User: An exposed phenylalanine in a cysteine-rich loop marks this site on a (2Fe-2S)-binding protein from a Chloroflexota bacterium.

The target is: MQDDDQNILCFCEWITRDEIIAAIPHVRDLKELRQTTRACVTCFGCEGDLDDLVAEHGHKFGTALG

The starting minibinder is: SPSPGAKVTGEITKKKKHLDVTVRLFIGGVLVKKVTQKVNDQESWKKLVADLNEIAEKIGEEELKKLKAIMKKVQDNLREVLKAIKEN

Predicted complex (target, then binder):
């Protein structure tokens, strides 16, 4: 397990990279990802980190939807 | 709207169990707002964010980019502090 996978991405919601990555297959896009996880909704300063994570894992959007 | 001559500075001191964060807002070279916060948990992080949002409202796009860079440094250092706490 990589240390940065356990890193908190959004300190306002106290949510880790792993938790956000796990949510990606279940939502359609970044808007839904923010709504579901609340990442960077009530905070600022983590938007770049979230964008980087989506660039890396965004190919997984919607893959768990029927 | 942003004030002419608005500038921000930030200092981060990493301690074993927390960060000491200081952010200053200068307008026309005069210190008009100073934020100091010990950060080690969600509550202290949220307080820092609220105070920095007040500063963000008073600065232009270029200076906001600097403030966001300071925030990223705070986040990176906070991750290190939290990791060290878990290891001890």
């Amino acid at each position: 397990m990589q240390d940065d996978d356990q890193n908190i991405l959004c300190f306002c919601e106290w949510i880790t990279r792993d938790e956000i990555i796990a949510a990606i297959p279940h939502v359609r896009d970044l808007k839904e990802l923010r709504q579901t996880t609340r990442a960077c909704v009530t905070c600022f300063g983590c938007e770049g980190d979230l964008d980087d994570l989506v660039a890396e894992h965004g190919h997984k959007f919607g893959t768990a939807l029927g | 709207s942003p004030s002419p001559g608005a500038k921000v500075t930030g200092e981060i001191t990493k301690k074993k169990k927390h960060l000491d964060v200081t952010v200053r807002l200068f307008i026309g070279g005069v210190l008009v707002k100073k934020v100091t916060q010990k950060v080690n948990d969600q509550e202290s992080w949220k307080k820092l964010v609220a105070d920095l949002n007040e500063i963000a409202e008073k600065i232009g796009e270029e200076e906001l980019k600097k403030l966001k860079a300071i925030m990223k440094k705070v986040q990176d250092n906070l991750r290190e502090v939290l990791k060290a706490i878990k290891e001890n």

How do they meet?

Model: Every structure and outcome here is predicted, and none is measured. That phenylalanine, target Phe44, lies against binder Val49, Leu52, Asn53 and Leu67. The binder's two helices also cover target Phe11, Cys12 and Trp14. Each mutant is built on and compared with the best design so far, the incumbent.

User: What does changing binder asparagine 53 to histidine do?

Model: It ranks higher and becomes the incumbent. Histidine keeps asparagine's contact with target Phe44 and adds a hydrogen bond to the backbone of target Thr42, probably securing that loop.

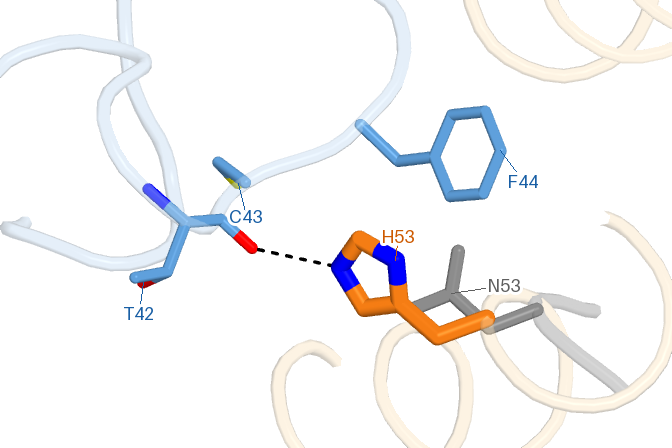
Asparagine 53 to histidine, with the old side chain gray, the new orange, and target Thr42, Cys43 and Phe44 blue. These views use one predicted model apiece and draw its polar contacts as dashes; only those that persist from model to model count as bonds in the text.

User: And lysine 46 to isoleucine with glutamine 75 to phenylalanine?

Model: The pair is computed to be highly unfavorable. Lysine touches target Cys12, while glutamine meets target Phe11 and Cys46 and hydrogen-bonds to the backbone of Phe44 and Gly45. The mutant cannot be placed reliably, and neither mutation can be singled out.

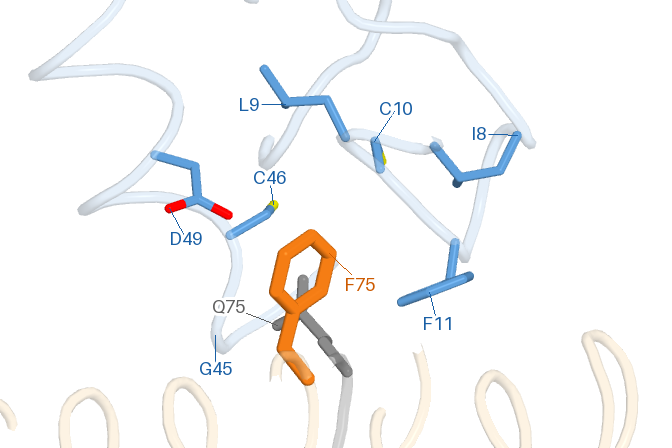
Glutamine 75 to phenylalanine, near target Phe11, Gly45 and Cys46.

User: What about glutamine 42 to methionine?

Model: This mutant ranks lower. Methionine still reaches target Trp14 but loses glutamine's packing and backbone hydrogen bond at target Cys12, suggesting that the amide matters.

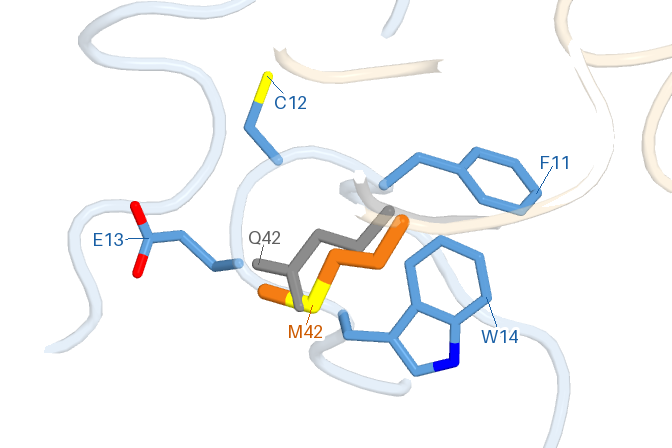
Glutamine 42 to methionine, beside target Cys12 and Trp14.

User: Leucine 67 to arginine, plus arginine 79 to glutamate?

Model: That is expected to be a far weaker binder. Leucine covers target Phe44; the original arginine touches target Asn7 and Phe11, bonds to the backbone of Ile8 and Leu9, and pairs with Asp49. The new arrangement is uncertain, but a charge against Phe44 or an acid near Asp49 could each be costly.

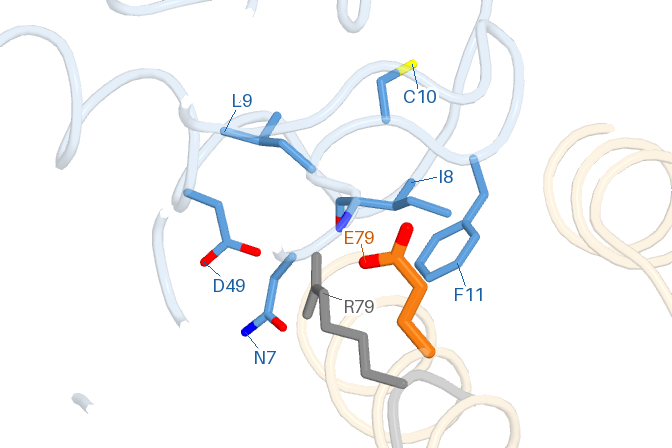
Arginine 79 to glutamate, overlaid on the earlier pose near target Ile8, Leu9 and Asp49.

User: How does leucine 78 to lysine fare?

Model: It is far inferior by the score, and no dependable complex emerges. Leucine rests on target Phe11, whose nonpolar surface probably compensates poorly for burying a charge.

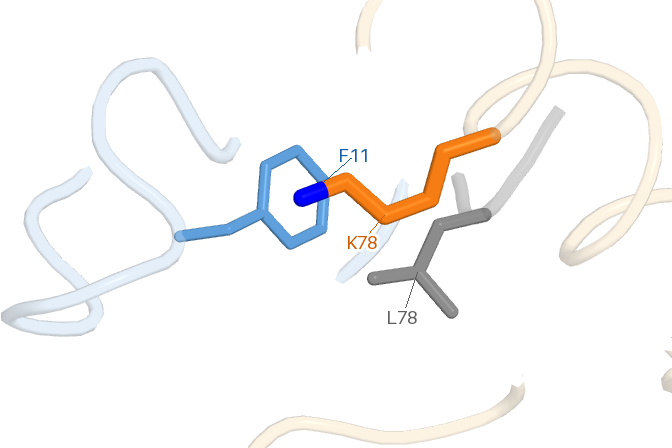
Leucine 78 to lysine, beside target Phe11.

User: Tryptophan 45 to methionine?

Model: The mutation is computed to be unfavorable. Tryptophan spans target Phe11, Cys12 and Cys43, whereas methionine reaches only Phe11. A broad ring seems to fill this space better than a flexible chain.

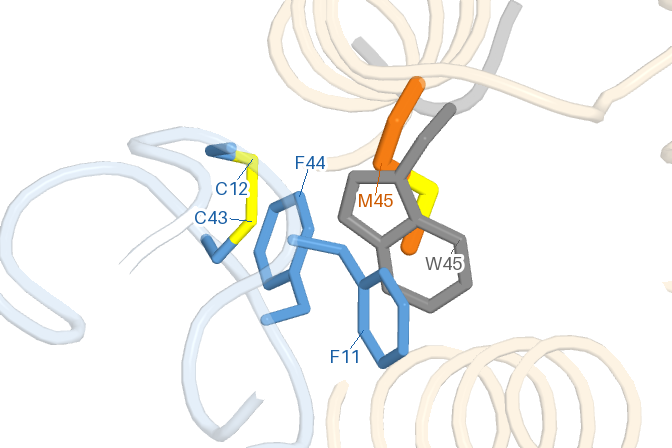
Tryptophan 45 to methionine, facing target Phe11, Cys12 and Cys43.

User: Glutamine 42 to leucine together with leucine 78 to methionine?

Model: This mutant ranks much lower. The original residues hold target Cys12, Trp14 and Phe11, but their replacements have no trustworthy placement. Leucine cannot make glutamine's hydrogen bond, which may contribute, though the two effects are not separated.

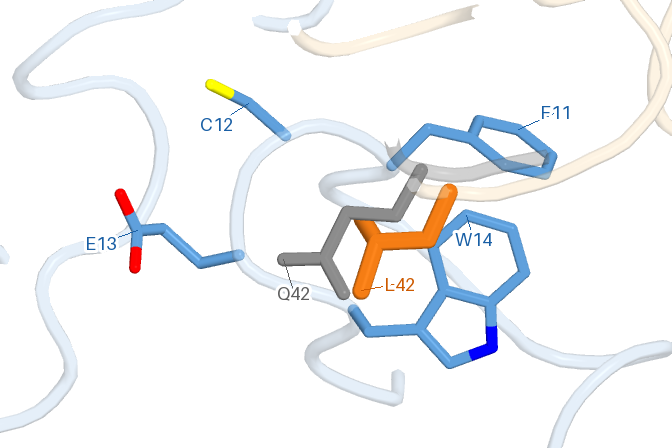
Glutamine 42 to leucine, near target Cys12 and Trp14.

User: What of tryptophan 45 to tyrosine with leucine 78 to phenylalanine?

Model: The pair is superior by the score, and both carry forward. Tyrosine keeps target Phe11 and Cys12 but loses Cys43, while phenylalanine adds target Trp14 to leucine's Phe11 contact. Target Asp49 trades its salt bridge with binder Arg79 for a hydrogen bond with binder Gln75, and binder Val49 leaves target Phe44. Wider aromatic packing may explain the gain, but neither mutation earns the credit alone.

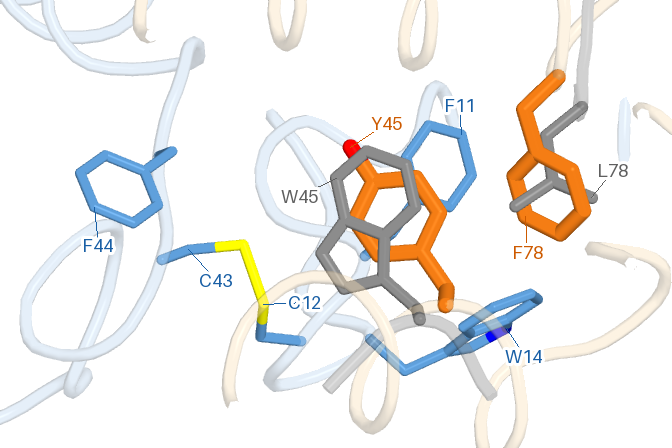
Tryptophan 45 to tyrosine and leucine 78 to phenylalanine, around target Phe11, Cys12 and Trp14.

User: Glutamine 42 to alanine?

Model: A weaker binder is expected. Alanine retains contact with target Trp14, and binder Val49 regains target Phe44, but that apparently cannot repay the lost hydrogen bond to target Cys12.

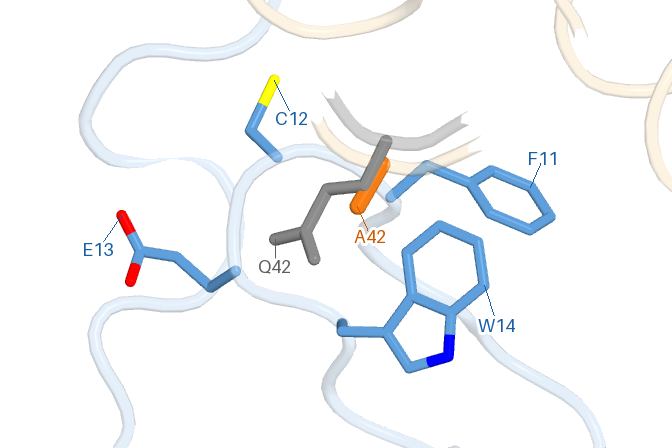
Glutamine 42 to alanine, beside target Cys12 and Trp14.

User: And lysine 46 to serine?

Model: It ranks lower. Lysine lies against target Cys12, whereas serine only grazes Phe11 and Cys12, although binder Val49 again picks up target Phe44. Lysine's hydrocarbon stem is probably the useful part.

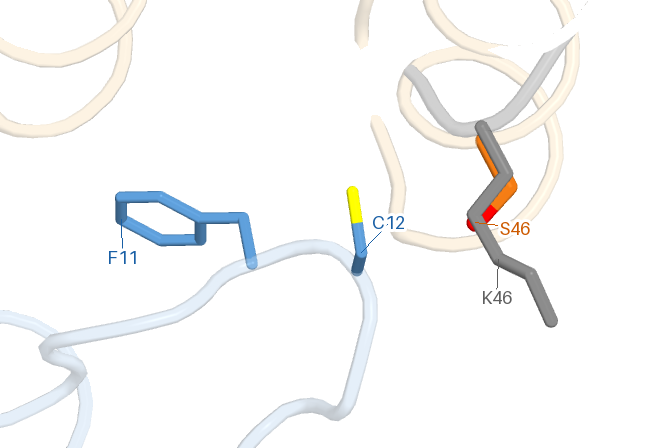
Lysine 46 to serine, near target Phe11 and Cys12.

User: How about glutamine 42 to threonine?

Model: This is computed to be strongly unfavorable. Threonine touches target Trp14 but seems too short to bond to the Cys12 backbone. Binder Val49 recovers target Phe44, yet binder Phe78 loses Trp14 and binder Asp76 approaches the like-charged target Asp49, which may deepen the loss.

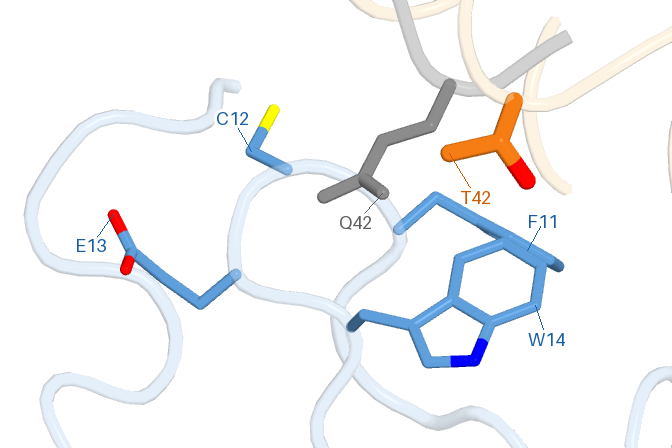
Glutamine 42 to threonine, facing target Cys12 and Trp14.

User: Glutamine 75 to aspartate?

Model: The mutant ranks higher and takes over as incumbent. Aspartate keeps target Phe11, exchanges Cys46 for Gly45, and gives up the hydrogen bond to Asp49. Binder Tyr45 gains target Cys43, and binder Val49 and Leu64 gain target Phe44, while binder Lys46 slips from target Cys12. The shorter side chain may let the helices settle more snugly.

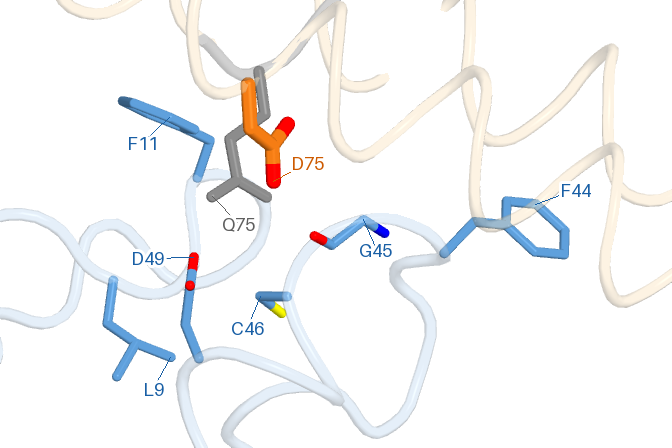
Glutamine 75 to aspartate, among target Phe11, Gly45, Cys46 and Asp49.

User: Lysine 72 to isoleucine with aspartate 75 to glutamate?

Model: By the score, this pair is inferior. Isoleucine touches target Gly45 but forfeits lysine's salt bridge to target Asp49, while glutamate keeps Phe11, leaves Gly45 and sits near that same acid. Among other shifts, binder Leu64 loses target Phe44 and binder Lys86 pairs with target Asp5. Poorer charge matching around Asp49 is a plausible cause, involving either mutation.

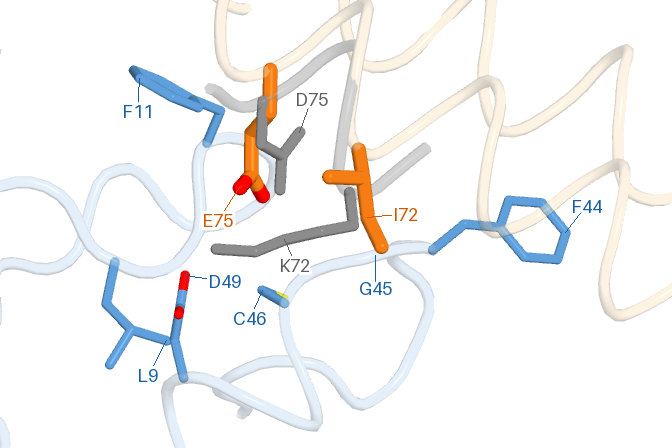
Lysine 72 to isoleucine and aspartate 75 to glutamate, near target Phe11, Gly45 and Asp49.

User: Phenylalanine 26 to tyrosine?

Model: It ranks about level, so the incumbent stays. Neither residue makes lasting contact with the target from this binder strand.

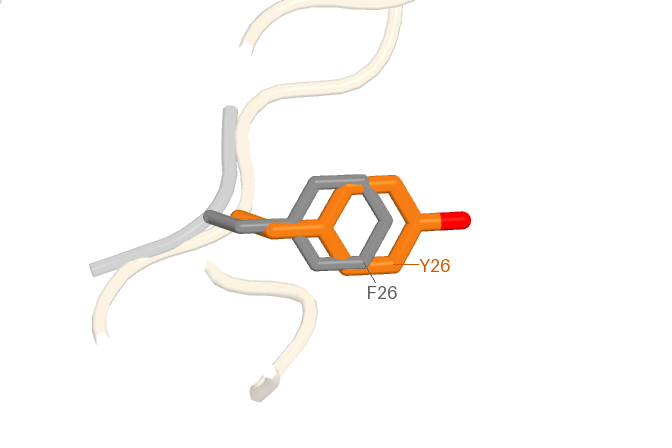
Phenylalanine 26 to tyrosine, with no target residue nearby.

User: And phenylalanine 78 to tyrosine?

Model: This is expected to be a weaker binder. The ring keeps target Phe11 but loses Trp14, perhaps because the added hydroxyl fits poorly in this nonpolar patch.

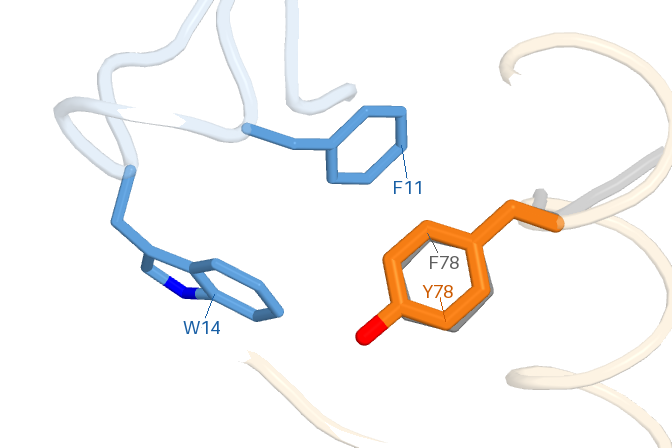
Phenylalanine 78 to tyrosine, beside target Phe11 and Trp14.

User: Glutamate 63 to glycine plus lysine 73 to threonine?

Model: The pair is computed to be roughly neutral and is not kept. Neither position on the binder's second helix steadily engages the target, before or after. New contacts from binder Arg79 to target Gln6 and binder Lys86 to target Asp5 bring no evident benefit.

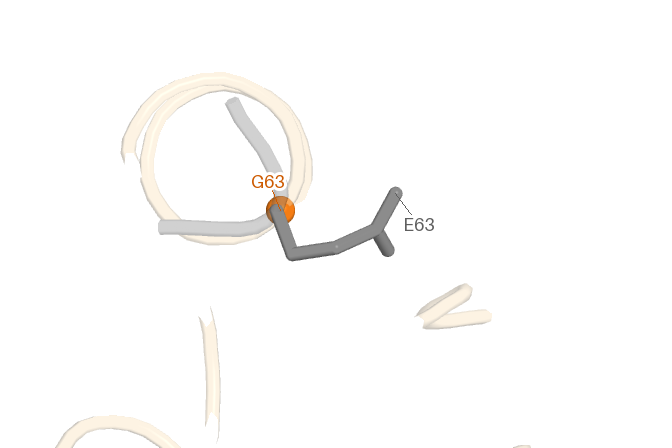
Glutamate 63 to glycine, with no target residue in range.

User: What about lysine 17 to aspartate, lysine 46 to leucine, glycine 60 to aspartate and arginine 79 to leucine?

Model: Together they are superior by the score, and all are kept. Binder loop positions 17 and 60 stay off the interface. Binder Leu46 rests on target Cys12, which lysine only brushes. Binder Leu79 lies against target Asn7 and Phe11, giving up arginine's salt bridge to Asp49 and backbone bonds to Ile8 and Leu9. Binder Val49 and Lys68 lose packing on target Cys43 and Glu47, respectively. Nonpolar packing may outweigh these losses, but no single mutation is isolated.

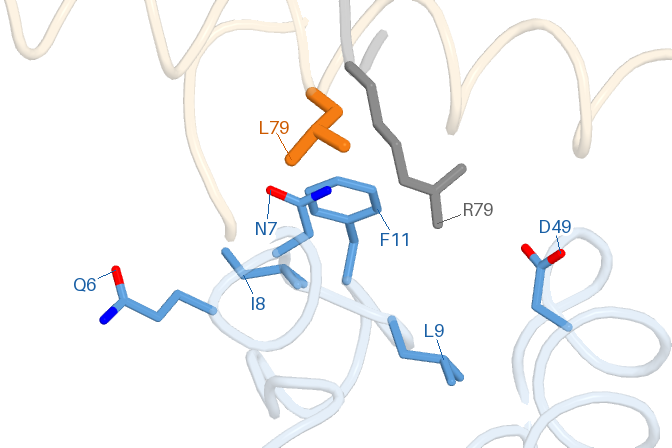
Arginine 79 to leucine, near target Asn7, Phe11 and Asp49.

User: Which design is best overall, and what does this target want?

Model: This incumbent ranks far higher than the start, with a confidently predicted interface. It carries Asp17, Tyr45, Leu46, His53, Asp60, Asp75, Phe78 and Leu79.

Its sequence is: SPSPGAKVTGEITKKKDHLDVTVRLFIGGVLVKKVTQKVNDQESYLKLVADLHEIAEKIDEEELKKLKAIMKKVDDNFLEVLKAIKEN

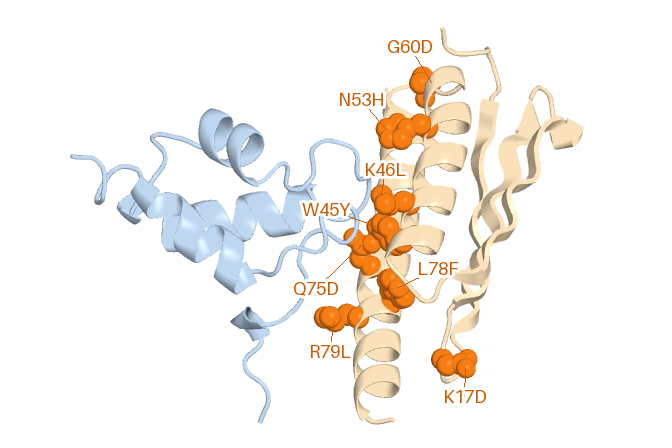
The final complex, with the target pale blue, the binder pale orange and the changed side chains as orange spheres.

The predictions favor nonpolar cover for the target's aromatic rings. Binder Val49, Leu52, Ala56, Leu64, Leu67 and Met71 surround target Phe44, while binder Phe78 and Leu82 span target Phe11 and Trp14. They also favor an aromatic ring at binder position 45 and enough hydrocarbon at 46 to reach target Cys12, with leucine accepted at 79.

The preferred polar residues are binder Gln42 and His53 for bonds to the target backbone, a short aspartate at 75, and binder Lys68 and Lys72 opposite target Glu47 and Asp49. In the binder, the predictions argue against replacing Gln42, against methionine at 45, serine at 46 and lysine or tyrosine at 78, and, less certainly because the evidence comes from paired mutations, against glutamate at 75 or 79.